User: How can a small helical binder grip a surface that mixes exposed aromatic rings with acidic side chains? The target is ribosomal RNA small subunit methyltransferase G from Halarsenatibacter silvermanii, and the binder is a 94-residue minibinder.

Target sequence: MIIALQEEFRLLKEGADLIGISLSRQNLENMISFLELLQRRNRRKNLIGTKGSQKIIIRHFLDCLAPLSLESIPSGGPVLDIGSGAGLPGFLWSLARPDIDFYLLDSRQSRIDFIRSSVNKLDIHNCFPIAERAEILGDDPDFREKFNFVTARAVARAGVVLEYALPLVRVSGQVGLYKGPNYREELKTAAGVAEKMGGSEIIVRKIDVPYLEEERYFLISKKVEKTPERFPRSVGVPEKRPL

Starting binder: HATPAQTRAQIERARMFLLNWVHTEVTDAFREYGDPGLRLLAKRRIRAQIGEKVAAFAREKRWSGRDARALREGLERYLDRLFARLAREARARQ

A model of the two together, with the target as the first chain:
């Protein structure tokens, strides 16, 4: 571990302890190495000083990890992360739970290339990026309703994300969505979409993210029935014409 | 000795891993090659590699020939379906 990131390691460890999740030294070291890869990707801006790294840990890493403190989140794999971007939350979850297989979905090839490079550089064996549209996977018989847990962070409004996600969740599995306080404005629509997709009523869990002043929530629906075959609708339709 | 339930779980895990591998290889071929003939050669190579990878899993985990064959054939059907979709999309962009 590089001396320049010792404070970041300590912050991450303290935050994980406050969240109440158990991370081994190896888990923490891998997360710090991933932090370095993320900062290096933004090379044009130079490496930000200690404050920039600490901001990433608080606003992204701890935010991403916090739902893992909830009972049975995730209860097992395979897990899918829709719109994973640079690998948040999916890559971090895979580092925290090396016993579970994680699939990281994003339609943008450049995002998936970065995740793939990170997987190779850190020698990670349980993290599998895939460059594809969620609607395509949700309609494909080899992927439809095959995931035990599906998560998404900062992708779209909850109703849209639920149409992407629930077709991919197996019966008895779950979907968990990261939201801020504005989730209240979306909840009625989201509940309606969840019901249409075979999901349960939405359970809302307030999440305490260490050192973060903004309110965070995790919206959970259990898959209780198969999703009707007419869903997900064609590529682009869920976003353009939300249910 | 793996139980039937444990064997089913091993096969499902391998299937998901190999589906992702197939998706990556086919997508990479379409990005690298514009020529339809080279894409078809890549498809043939990927099909052969499916057989090799399934056989390696089956040896390591001691799966029956029937289970290995079912996995291989399922992956080959996925390969065909994915390739056909990407080929159609590539033609539509012309």

Expert: It has to cover the nonpolar patches while giving nearby charges a partner or access to water. Here the site spans strands, loops and helices, and the binder faces it with its first and third helices. All structures and outcomes that follow are computed, and none is confirmed by experiment.

User: With that design as the baseline, what does R81E do?

Expert: It is predicted to bind far worse. The binder's Arg81, on helix 3, forms salt bridges with Asp140 and Asp142 in a target loop and rests against Pro141. Glutamate probably turns that attraction into repulsion, and the mutant has no reliable docked structure.

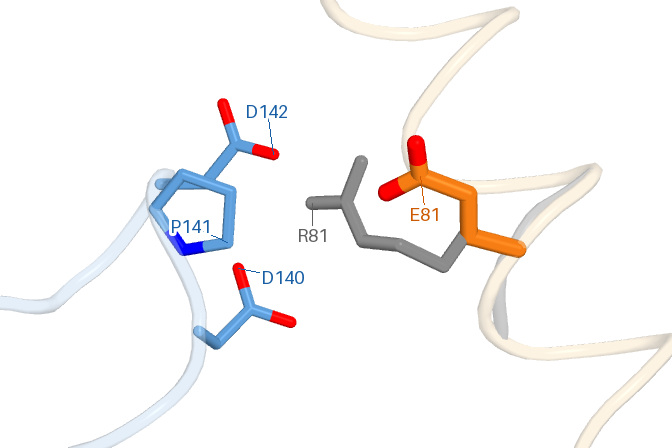
R81E overlaid on the baseline pose near Asp140, Pro141 and Asp142, with the old side chain gray, the new one orange and target residues blue. In every panel, a dashed line is a polar contact in that particular model; the description keeps to bonds found in a majority of the models.

User: What about E12N+R13T+L19F+H23F?

Expert: Predicted affinity drops sharply. On helix 1, Glu12 only grazes the target's Lys146, but Arg13 pairs with Asp101, Leu19 lies against Asp142 and Phe143, and His23 touches Ile130 and hydrogen-bonds to Glu132. Threonine and phenylalanine cannot reproduce those polar interactions, though the placement is uncertain and no single mutation can be blamed.

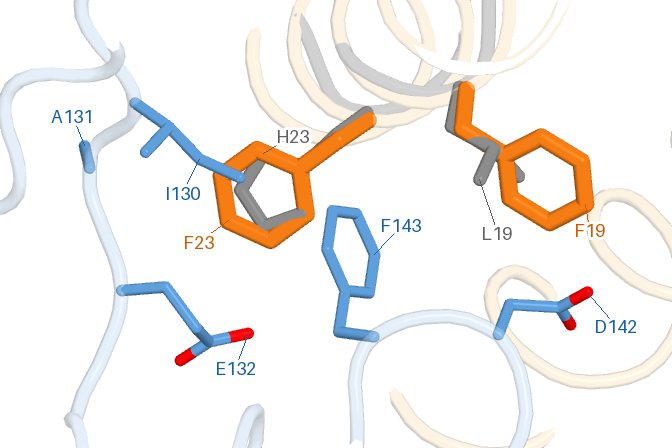
H23F and L19F overlaid on the baseline pose, with target residues Ile130, Glu132, Asp142 and Phe143.

User: And L19V+N20A+R31Y+R85L?

Expert: This mutant ranks far lower. Val19 keeps leucine's partners, and Ala20 touches the target's Tyr103, as asparagine does, plus Ile130. However, Tyr31 gives up arginine's contact with Gln109, and Leu85 forfeits the salt bridge to Glu132. The binder's Met16 and Tyr78 also slip off Phe143, so the damage may be spread across the interface.

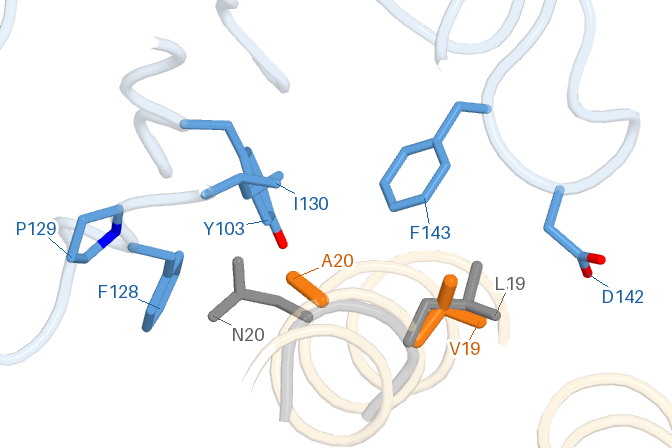
N20A and L19V beside the target's Tyr103, Ile130, Asp142 and Phe143.

User: How does R31E fare alone?

Expert: It is predicted to weaken binding. Arg31 lies against Gln109 on a target helix, which the shorter glutamate hardly reaches, and its negative charge may sit poorly near Asp113. Farther away, the binder's Met16 loses Phe143 and Arg81 loses Pro141.

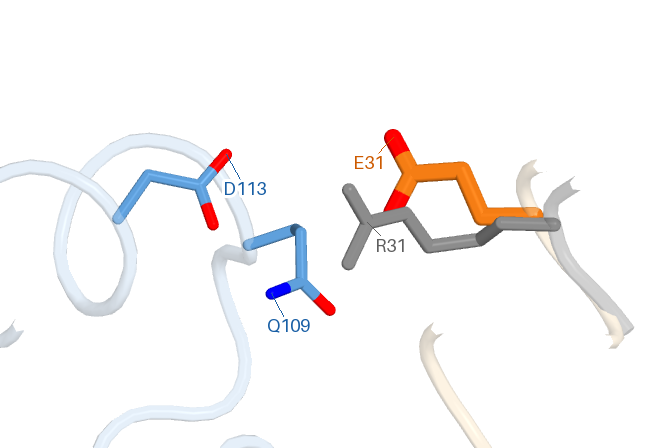
R31E with the target's Gln109 and Asp113.

User: What happens with A2V+T24K?

Expert: The pair is predicted to be beneficial and becomes the baseline. Position 2, in a binder loop, has no lasting target contact either way. On helix 1, Thr24 merely brushes the target's Arg116 and Pro129, whereas lysine lies against Arg116. That packing may outweigh the like charges, but the mutations are not separated.

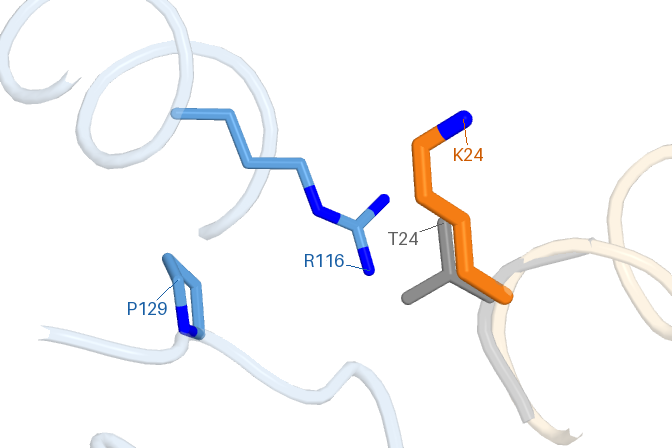
T24K with the target's Arg116 and Pro129.

User: What does R13T+R15H+F17Y+R85Q do to that baseline?

Expert: It is predicted to be strongly deleterious, and no dependable binding mode emerges. The replaced arginines all form salt bridges: Arg13 with the target's Asp101, Arg15 with Asp142 and Arg85 with Glu132. Losing so much charge complementarity is a plausible cause, although the change at Phe17, which rests on Phe128, could contribute.

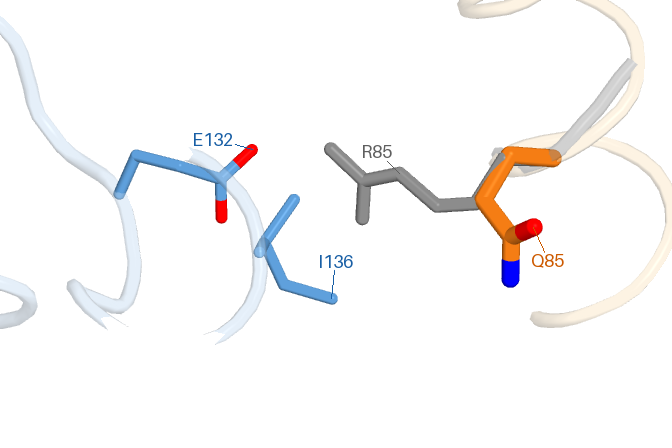
R85Q overlaid on the baseline pose, with the target's Glu132 and Ile136.

User: And F17Y+R81N?

Expert: Predicted affinity decreases. Tyr17 preserves phenylalanine's backbone hydrogen bond to the target's Tyr103 and its packing against Phe128. The short, neutral Asn81 disengages from the acidic loop, and the binder's Tyr78 loses Asp140. This points toward position 81 without isolating it.

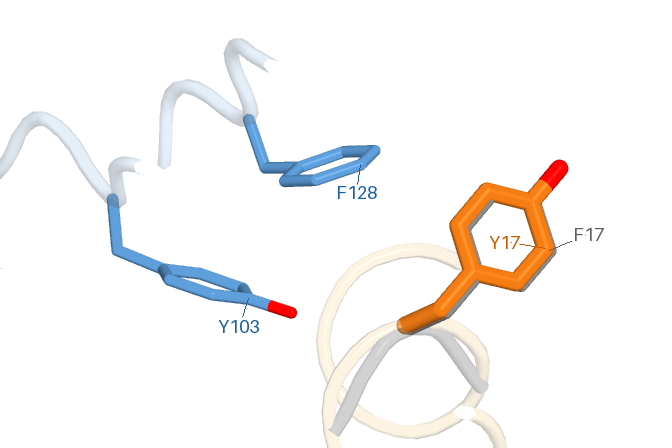
F17Y with the target's Tyr103 and Phe128.

User: What is the effect of H23K?

Expert: The mutant is predicted to bind much worse. Histidine's ring both covers the target's Ile130 and hydrogen-bonds to Glu132. Lysine could in principle pair with that glutamate, yet the model finds no convincing placement. A compact, polar ring seems to matter more here than positive charge.

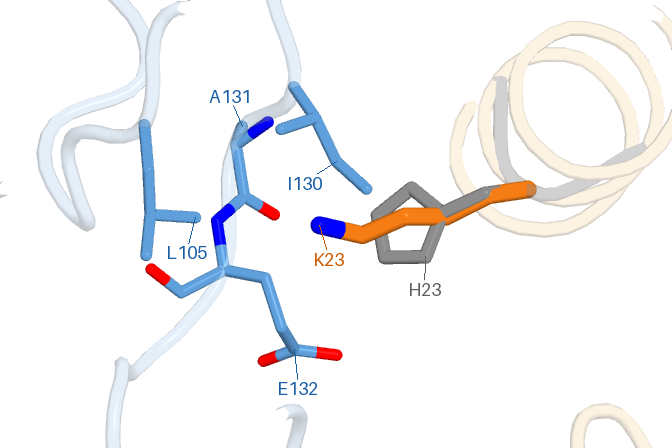
H23K overlaid on the baseline pose, with the target's Leu105, Ile130, Ala131 and Glu132.

User: How about R81K?

Expert: It ranks far lower, with no trustworthy pose. Lysine keeps the charge, but arginine's broad, flat guanidinium is probably better at spanning the target's Asp140 and Asp142. The contacts do not explain why lysine fares worse than the mutant carrying asparagine here.

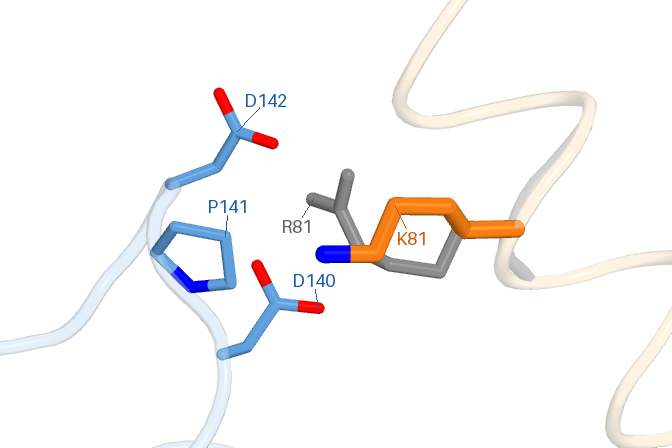
R81K overlaid on the baseline pose, with the target's Asp140, Pro141 and Asp142.

User: What about F17P+R81F?

Expert: This is predicted to weaken binding greatly, and the docking is again unresolved. Proline can distort helix 1 where its backbone bonds to the target's Tyr103, while phenylalanine offers no charge to Asp140 and Asp142. Either could be enough.

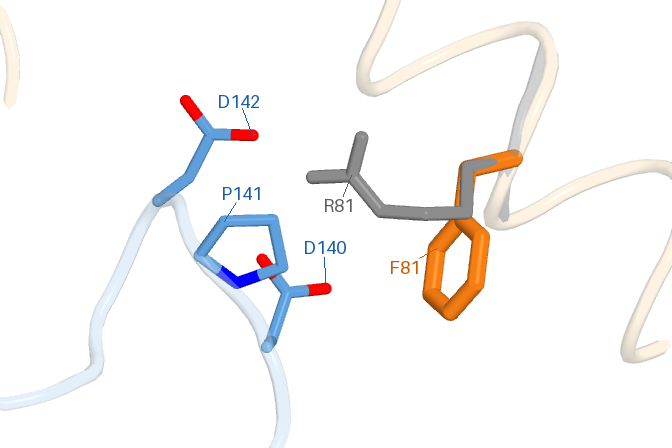
R81F overlaid on the baseline pose beside the target's Asp140, Pro141 and Asp142.

User: What does Y78M do?

Expert: Predicted affinity falls steeply. From helix 3, Tyr78 lies across the target's Asp140, Asp142 and Phe143, while methionine retains only Asp142. The binder's Met16 also loses Phe143. A flexible chain apparently cannot stand in for the broad ring.

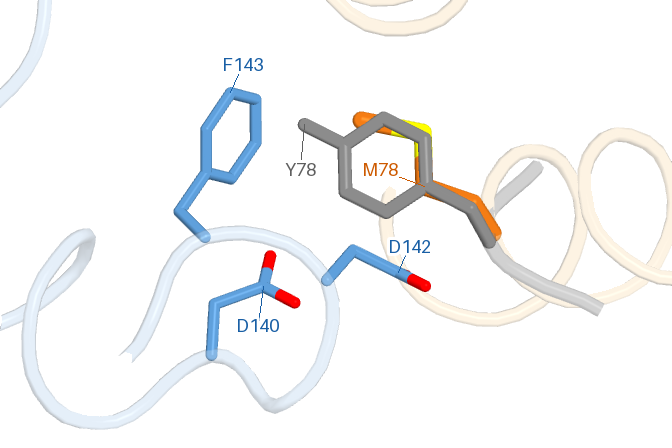
Y78M with the target's Asp140, Asp142 and Phe143.

User: And Y78F?

Expert: It is predicted to be neutral, so the baseline stays. Phenylalanine keeps all of tyrosine's packing partners, suggesting that the ring matters and the hydroxyl is dispensable. Elsewhere, the binder's Arg13 stops packing against Asp101 and Asn20 loses a hydrogen bond to the Pro129 backbone, at no evident net cost.

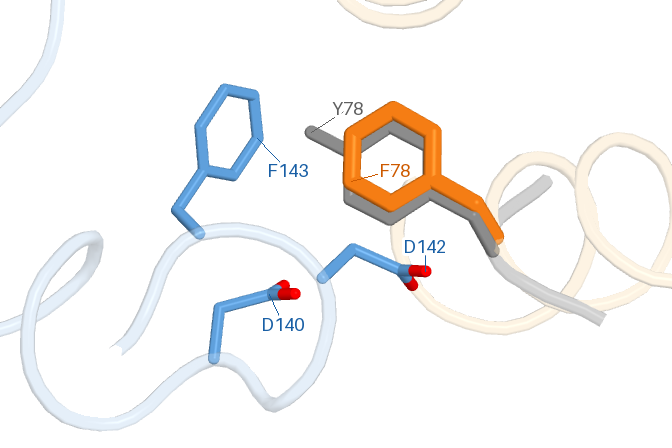
Y78F with the target's Asp140, Asp142 and Phe143.

User: How does N20H compare?

Expert: It is predicted to strengthen binding and is carried forward. Asn20 touches the target's Tyr103 and bonds to the Pro129 backbone. Histidine gives up that bond but spreads over Tyr103, Phe128, Pro129 and Ile130, while the binder's His23 picks up Ala131. Fuller coverage of this largely nonpolar strand surface likely explains the gain.

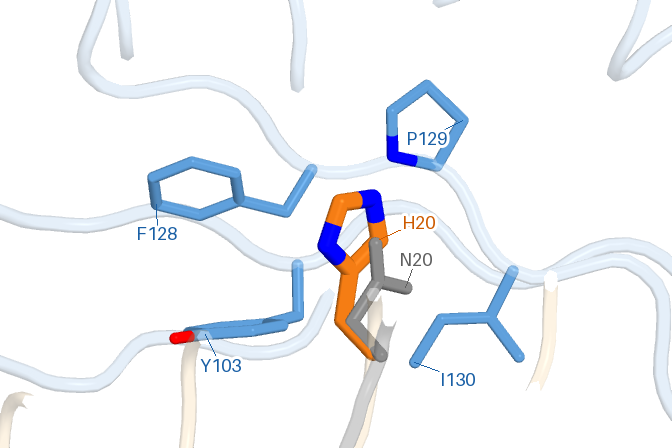
N20H with the target's Tyr103, Phe128, Pro129 and Ile130.

User: What about D67N?

Expert: Predicted affinity is essentially unchanged, and the mutation is not kept. Neither side chain at this helix 3 position engages the target consistently, so the lost charge probably has little to act on.

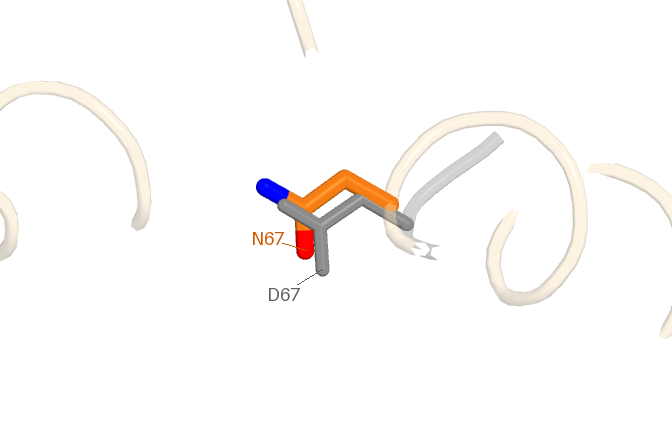
D67N, with no target residue close enough to draw.

User: And F17R+K24T+L38E+Y78F?

Expert: This mutant ranks higher and becomes the baseline. Arg17 keeps the backbone bond to the target's Tyr103 and the contact with Phe128, and adds a salt bridge to Asp101. Restoring Thr24 removes the lysine beside Arg116, which now pairs with the binder's Asp28, though Arg31 brings another positive charge close. Glu38, on helix 2, stays clear of the target, as leucine does, and Phe78 packs like tyrosine. His20 gains a bond to the Pro129 backbone but leaves Ile130, and His23 leaves Ala131. The new salt bridges are a plausible source of the gain, but no single mutation can take the credit.

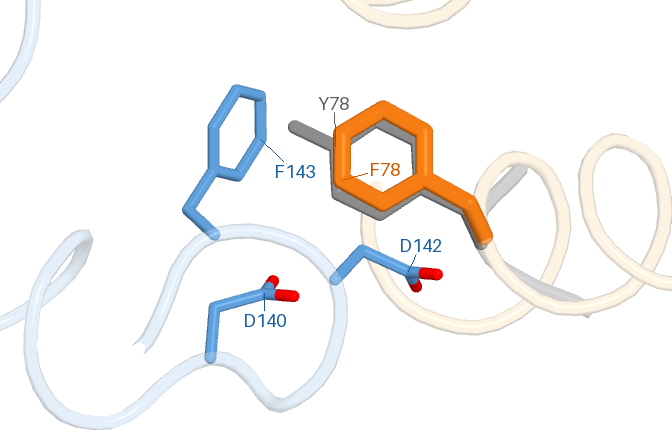
Y78F in the combined mutant, with the target's Asp140, Asp142 and Phe143.

User: Which design is best overall?

Expert: That last one, which carries A2V+F17R+N20H+L38E+Y78F relative to the start. It is predicted to bind far better than the starting binder, with a confidently modelled interface.

Final binder: HVTPAQTRAQIERARMRLLHWVHTEVTDAFREYGDPGERLLAKRRIRAQIGEKVAAFAREKRWSGRDARALREGLERFLDRLFARLAREARARQ

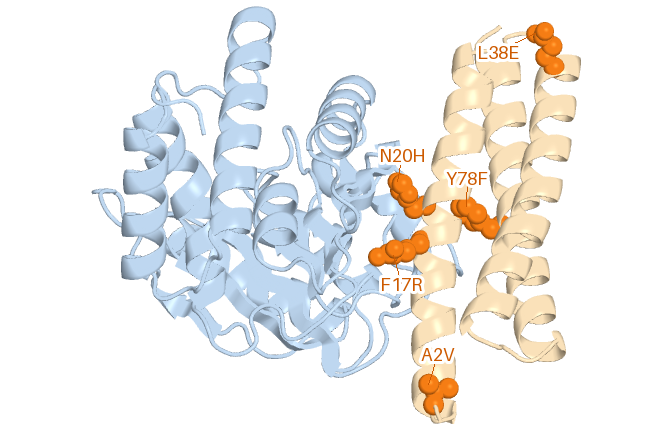
The final complex, with the target pale blue, the binder pale orange and side chains that differ from the start as orange spheres.

User: So what does this target want from a binder?

Expert: The predictions favor rings over its nonpolar patches and arginines at its acidic groups. The clearest preferences are for Arg81 against the target's Asp140 and Asp142, an aromatic ring at binder position 78 beside Phe143, histidine at 20 over Tyr103 and Phe128, and His23 between Ile130 and Glu132. Arg31 is also preferred to glutamate, and in the final model it pairs with Asp113.

Other contacts are not tested singly. The binder's Met16 and Leu19 pack against Phe143, Arg13 and Arg17 meet Asp101, Arg15 meets Asp142, Arg85 meets Glu132, and Asp28 meets Arg116.

The predictions argue against replacing Arg81, even with lysine, and against lysine at 23, methionine at 78, glutamate at 31 or stripping several salt bridges at once.